# A nanobody against the helical face of AriR

The binder covered a mostly helical surface of AriR, a regulator of biofilm formation and acid resistance in Enterobacteriaceae. Leucines and isoleucines lay along this surface, with charged side chains among them. Nothing here rests on measured binding: all structures and outcomes were computed.

Target sequence: MLEDTTIHNAITDKALSSYFRSSGNLLEEESAVLGQAVTNLMLSGDNVNNKNIILSLIHSLETTSDILKADVIRKTLEIVLRYTADDM

Starting nanobody (122 residues): QVQLVESGGGSVQPGGSLRLSCVVSGYTSSIALTGWFRQVPGKGLEWVSGITRRRGFTYYADSVKGRFTISQDNAKNTVYLQMNSLKPEDTAMYYCAALTDDDDDDGPPFYWGKGTQVTVSS

Backbone model:
Amino acid sequence: MLEDTTIHNAITDKALSSYFRSSGNLLEEESAVLGQAVTNLMLSGDNVNNKNIILSLIHSLETTSDILKADVIRKTLEIVLRYTADDM
Amino acid sequence: QVQLVESGGGSVQPGGSLRLSCVVSGYTSSIALTGWFRQVPGKGLEWVSGITRRRGFTYYADSVKGRFTISQDNAKNTVYLQMNSLKPEDTAMYYCAALTDDDDDDGPPFYWGKGTQVTVSS
Repeated sequence: MLEDTTIHNAITDKALSSYFRSSGNLLEEESAVLGQAVTNLMLSGDNVNNKNIILSLIHSLETTSDILKADVIRKTLEIVLRYTADDM
Repeated sequence: QVQLVESGGGSVQPGGSLRLSCVVSGYTSSIALTGWFRQVPGKGLEWVSGITRRRGFTYYADSVKGRFTISQDNAKNTVYLQMNSLKPEDTAMYYCAALTDDDDDDGPPFYWGKGTQVTVSS
């Protein structure tokens, strides 16, 4: 069972982690989607970097049939992409 | 190894349209996502749009939704960005980028093209 702090501490990109932690409840659903992606990566022993998070989110988006869930996943993916571009 | 070559940039008046192309070559079967980023001199890169290779799900930054359309022709290994209703704020160097889904964690997160300039001015 993984706590919220454990999830955010695992994220390599600390600016990304800080953005989600500082958003309050404005990004509640997106934070839950991110947390699940991070949890899946940690359980599989993969690095919790922006590339692997993006790949996890793409997989989730391409396997879901729920339009509302897909929209939340898409929004989460867009945020991670923004921070990945800033690391360039 | 993936290589990307952009084309289609140029100068246009506000309200005009341009279509960018990105031809992808090399180990293209490993691509999970192709997309577009842009950069104004003196500012960081801004993500613009992306498309997943397998199912073609499209994603857009809020600043371009309803104006830009991303598409792909996988038989030609080409990704397109149709840019309509262009504004001076869209002026930037536009880069095509690809993210690969392979076992090589030592590779870069994105493969990048050299960019194509888009200028929107009256």

Residues are numbered sequentially along each chain, without an antibody numbering scheme. At the start, the binder's CDR2 lay against target L61, E62, R74 and L77, and its CDR1 met I58. CDR3 covered target K51, I54 and L55 and reached L81 and T84, while the framework met E78, L81, A85 and M88. Each round changed the incumbent, the best design up to that point.

## Round 1: F57D

With F57D, the binder's predicted hold on the target tightened. The CDR2 phenylalanine had rested against target L61 and E62; the aspartate instead put a negative charge near E62, and binder T52 lost its hydrogen bond to that glutamate. However, binder Y59 gained contact with target E78, and binder K65 formed a salt bridge to it. The benefit may therefore have come from a shift in seating. F57D entered the incumbent.

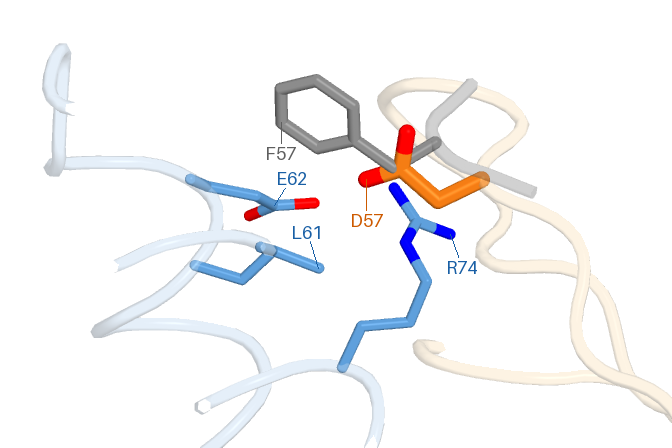
F57D beside target L61, E62 and R74, with the old side chain in gray, the new one in orange and target residues in blue. Throughout, dashed lines are the polar contacts of just the one model drawn; a bond that most other predictions lack is treated as absent in the text.

## Round 2: T58V and L99Y

T58V with L99Y probably impaired binding severely, according to the prediction. Binder T58 in CDR2 had made a backbone hydrogen bond to target R74, and L99 in CDR3 had nestled against target K51, I54 and L55. The variant could not be placed reliably. A tyrosine may have been too bulky for the leucine's site, but the changes were not separated, and both were dropped.

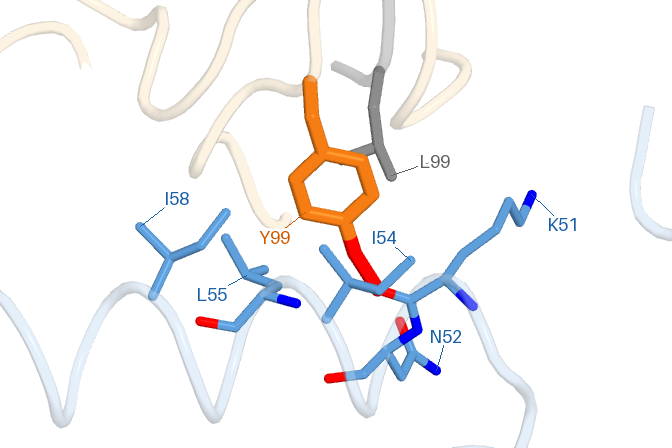
L99Y with target K51, N52, I54, L55 and I58.

## Round 3: L33E and P109A

For L33E with P109A, the computed binding call was much weaker than the incumbent. Binder L33 in CDR1 had leaned on target I58, while P109 in CDR3 only grazed target K51 and T84. No dependable binding mode emerged. Placing a charge against isoleucine is a plausible cost, although the alanine could have contributed. Neither was kept.

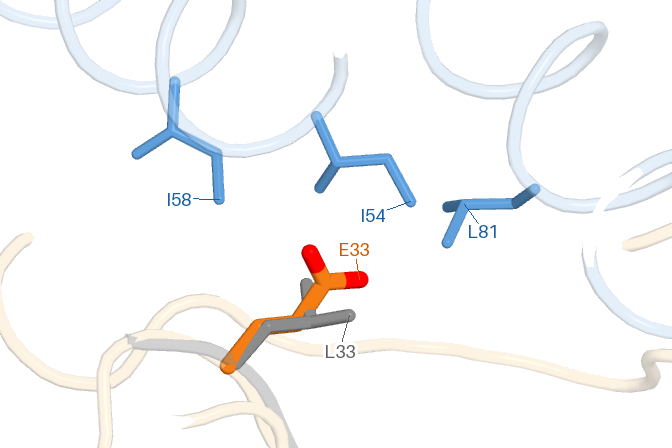
L33E, overlaid on the earlier design's pose, with target I54, I58 and L81.

## Round 4: L33W and R54T

L33W and R54T together produced far weaker predicted binding. The tryptophan retained contact with target I58 and extended to L81, but the short threonine in CDR2 gave up the arginine's salt bridge to target E62. The binder's Y59 and K65 also lost their contacts with target E78. A new hydrogen bond from binder D105 to target N47 apparently did not compensate. The pair was discarded, with the blame unresolved.

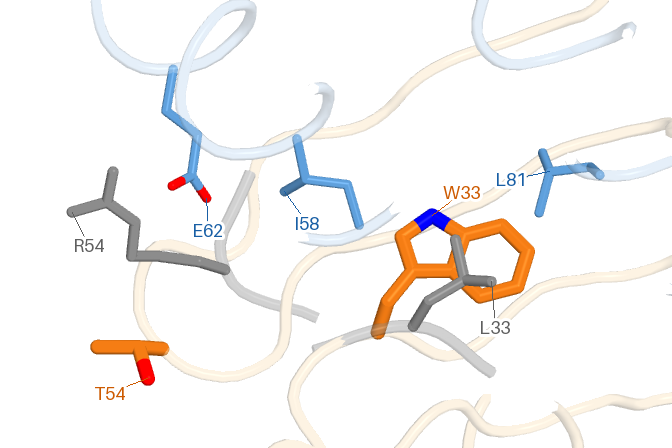
L33W and R54T with target I58, E62 and L81.

## Round 5: L33F

L33F seemed to hurt modelled binding. Like tryptophan, phenylalanine spanned target I58 and L81, where leucine had rested on I58. The extra hydrophobic contact brought no benefit, perhaps because a rigid ring fitted the space poorly. Leucine stayed.

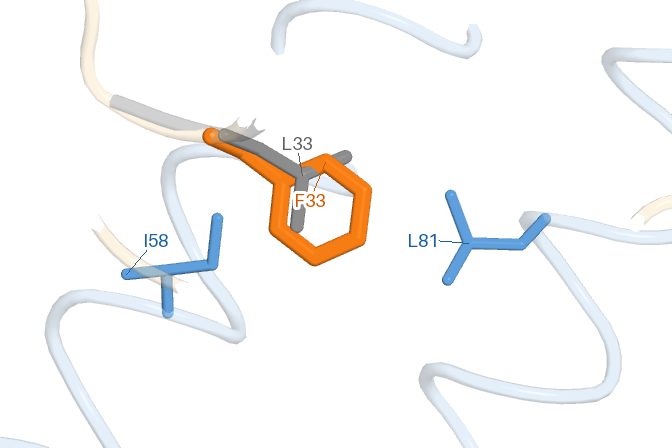
L33F with target I58 and L81.

## Round 6: L33M

With L33M, the predicted grip loosened. Methionine also reached target I58 and L81, and it is flexible, so ring rigidity could not be the whole explanation at this position. Leucine's compact, branched shape may simply have fitted best, and it was retained.

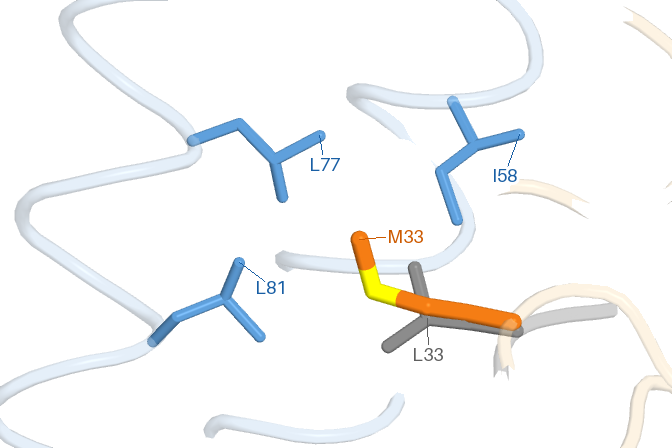
L33M with target I58, L77 and L81.

## Round 7: P109D

P109D was predicted to improve binding greatly. Proline had brushed target K51 and T84; aspartate only brushed K51, without a salt bridge. Elsewhere, binder F37, R54 and R55 gained packing against target T84, E62 and L61, respectively, and binder D57 no longer sat close to E62. Binder W47 lost contact with target E78, and binder T100 lost a backbone hydrogen bond to target K51.

The aspartate's own contacts did not explain the size of the gain, though replacing proline may have let CDR3 settle differently. The incumbent now carried F57D and P109D.

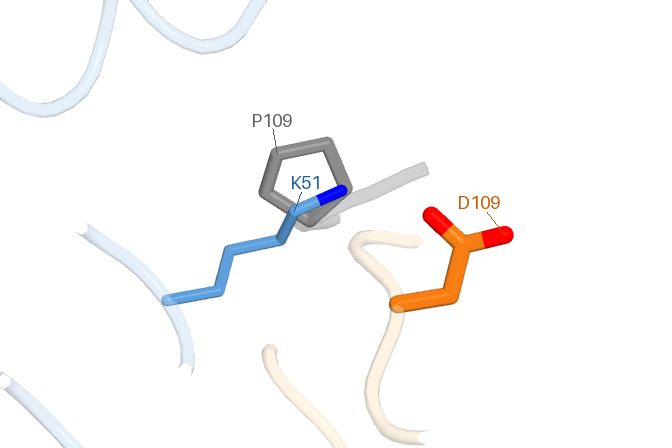
P109D near target K51, with the old binder overlaid on the new pose.

## Round 8: D101I

The computed call on D101I was sharply weakened binding. The CDR3 aspartate had packed against target L55. Isoleucine might seem a better partner for leucine, yet it hardly reached it, and binder F37 and Y59 lost contact with target T84 and L81, respectively. Aspartate may have supported the loop's shape, and it was kept.

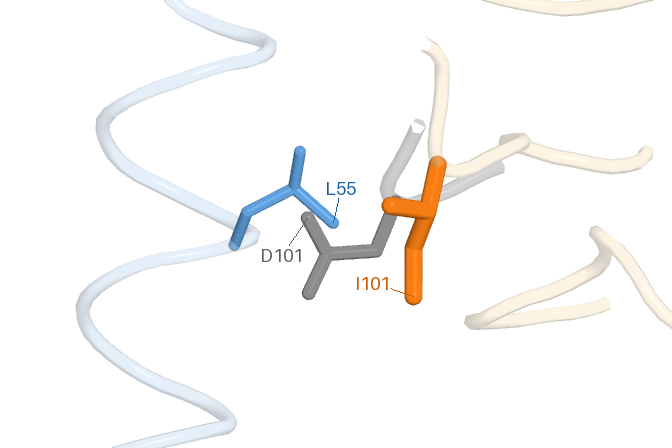
D101I with target L55.

## Round 9: L99Q

L99Q gave much weaker predicted binding. Leucine's packing against target K51, I54 and L55 gave way to a complex with no reliable arrangement. Glutamine is similar in size but polar, which suggested that this patch needed a hydrophobic partner. L99 remained.

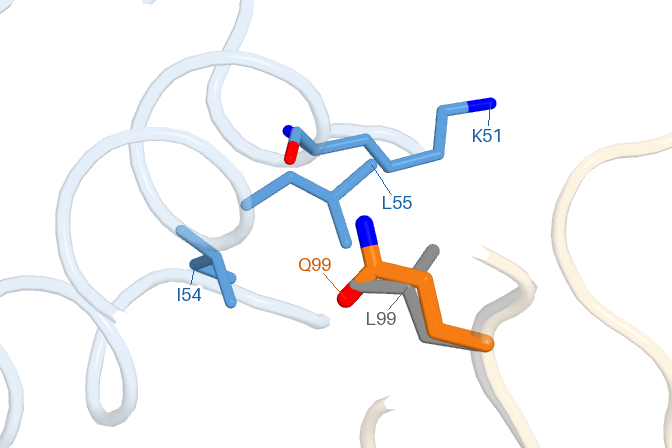
L99Q, overlaid on the earlier design's pose, with target K51, I54 and L55.

## Round 10: R54F

R54F appeared to hurt modelled binding badly. The arginine had both packed against target E62 and formed a salt bridge with it, whereas phenylalanine made only glancing contact. Binder R55 also lost its hydrogen bond to the backbone of target L61. Consistent with round 4, this pointed to the charge pair as an anchor. The change was rejected.

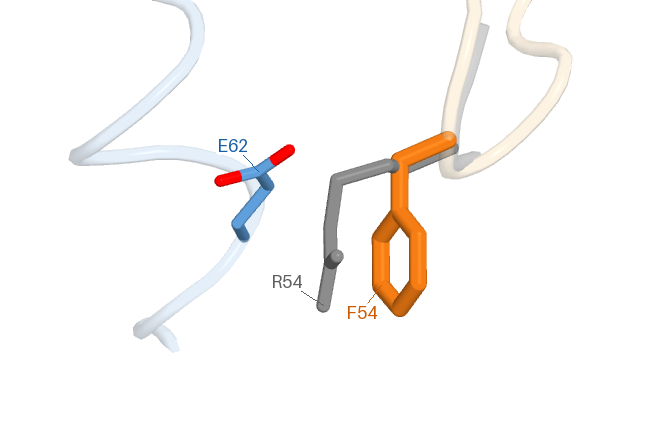
R54F with target E62.

## Round 11: T100F

With T100F, the predicted hold was essentially unchanged. Both side chains at this CDR3 position merely skimmed target L55, so the ring found little to cover. A salt bridge appeared between binder D62 and target R82 without evident benefit. The incumbent stood.

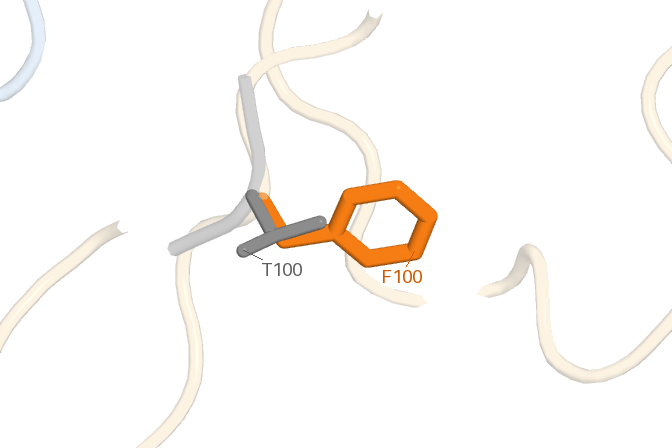
T100F, with no target residue close enough to be drawn.

## Round 12: R55K

R55K probably made little difference to computed binding. Lysine kept the CDR2 arginine's packing on target E62 but lost its packing and backbone hydrogen bond with target L61. In exchange, the positive charge no longer lay near target R74, which formed a salt bridge with binder D57. These effects may have cancelled, and arginine stayed.

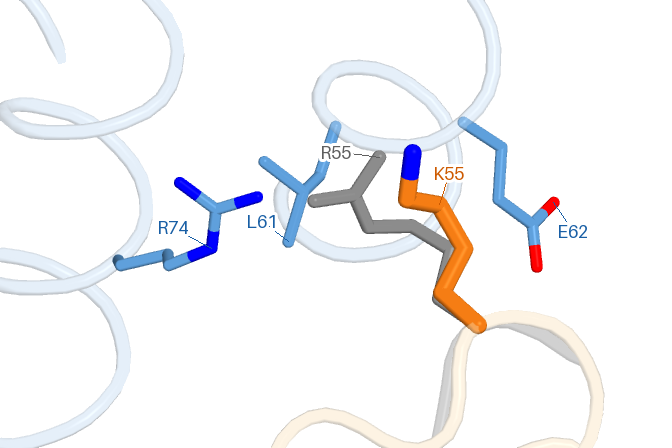
R55K with target L61, E62 and R74.

## Round 13: D57E

For D57E, the predicted call was weaker binding than the incumbent's. Aspartate had only lightly touched target L61 and R74; the longer glutamate packed against both and made a salt bridge to R74. Binder R55 lost its packing on L61, but the otherwise richer contacts did not explain the decline. D57 was retained.

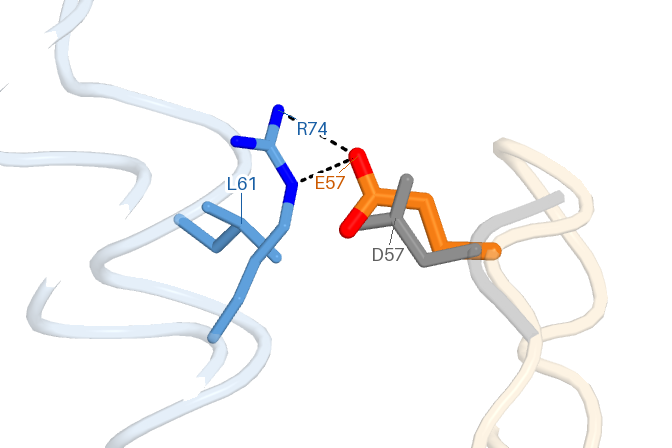
D57E with target L61 and R74.

## Round 14: Y59R

Y59R produced far weaker binding in the prediction. The CDR2 tyrosine had lain across target R74, L77, E78 and L81, and with arginine the binder had no convincing placement. Losing a flat ring over the leucines and bringing positive charge near R74 were both plausible causes. The change was dropped.

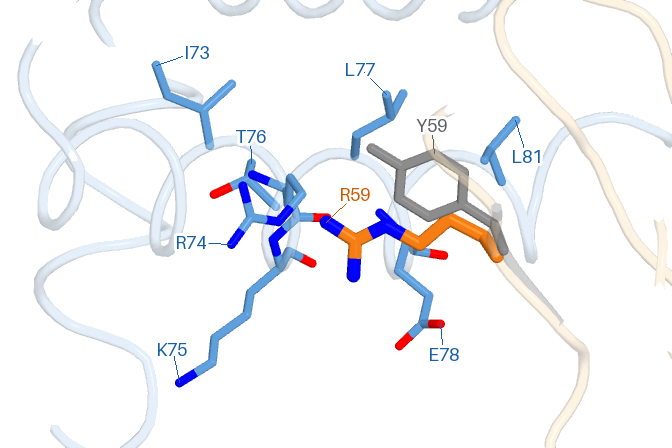
Y59R, overlaid on the earlier design's pose, with target residues including R74, L77, E78 and L81.

## Round 15: Y59F and T100L

Y59F with T100L seemed to help predicted binding. Phenylalanine kept the tyrosine's contacts with target R74, L77 and E78, and exchanged L81 for L61. Leucine at binder position 100 stayed peripheral, grazing target K51 and L55. Binder W47 regained target E78, and binder D57 packed on target L61, though again close to E62. Removing the hydroxyl may have seated the ring better, but this round alone could not assign credit. Both changes joined the incumbent.

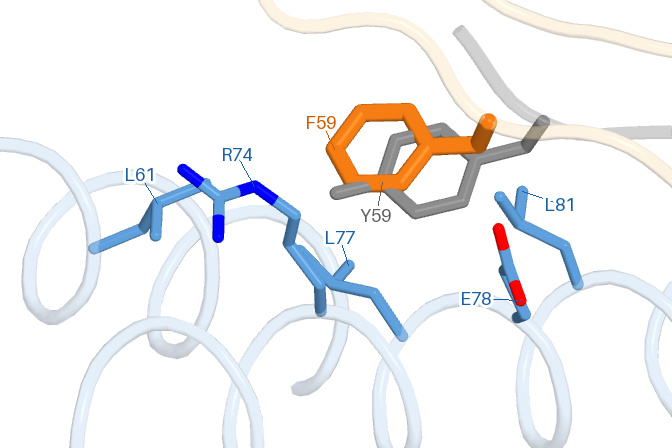
Y59F with target L61, R74, L77, E78 and L81.

## Round 16: L100T and D109P

With L100T and D109P, the predicted hold stayed about the same. Old and new residues alike made only faint contact, position 100 with target K51 and L55, and position 109 with K51. Unless the two reversions offset each other, F59 was the likelier source of the previous gain, and D109 mattered less alongside it than round 7 had implied. The incumbent was kept.

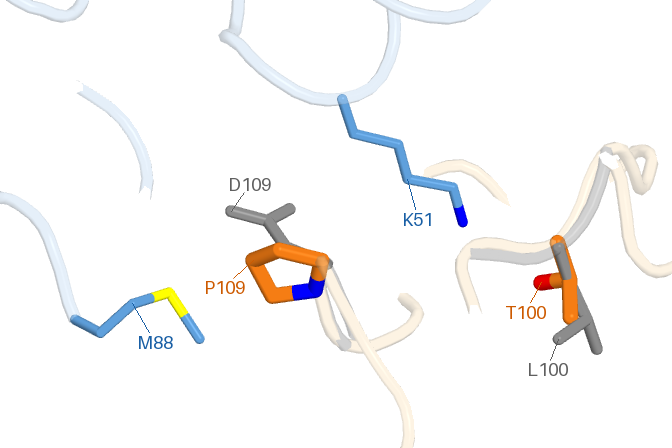
L100T and D109P with target K51 and M88.

## The resulting design

The best design came from round 15 and carried F57D, Y59F, T100L and P109D. Its predicted binding was far better than the start's, with a confidently modelled interface.

Final sequence: QVQLVESGGGSVQPGGSLRLSCVVSGYTSSIALTGWFRQVPGKGLEWVSGITRRRGDTFYADSVKGRFTISQDNAKNTVYLQMNSLKPEDTAMYYCAALLDDDDDDGPDFYWGKGTQVTVSS

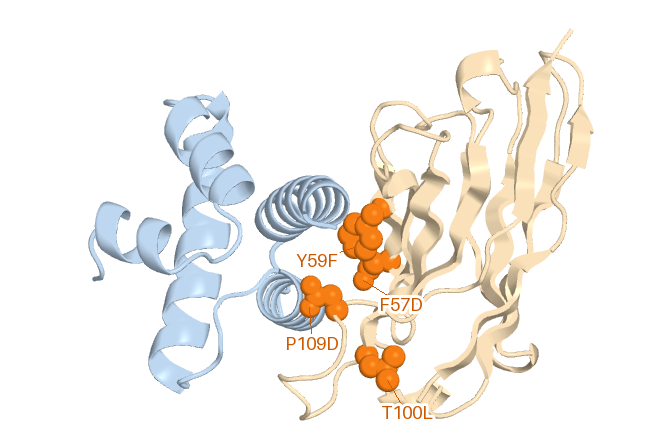
The whole final complex, with the target in pale blue, the binder in pale orange and side chains that differ from the start as orange spheres.

## What this target wants from a binder

The predictions favor hydrophobic side chains of the right shape: leucine at binder 99 against target K51, I54 and L55, leucine at 33 near I58 and L81, and phenylalanine at 59 across L61, R74, L77 and E78. They also favor arginine at binder 54 paired with target E62, arginine or lysine at 55, and aspartate at 57 and 101. Position 100 was tolerant, and the value of aspartate at 109 appeared to depend on context.

In the final model, binder K65 and D102 formed salt bridges with target E78 and K51, respectively, while binder F37, L45, W47, F110 and W112 covered the target surface from E78 to M88. None of these positions was varied.

The predictions argue against a polar residue at 99, longer or bulkier residues at 33, arginine at 59, isoleucine at 101 and loss of the positive charge at 54. An added contact, even a salt bridge, did not by itself mean better predicted binding.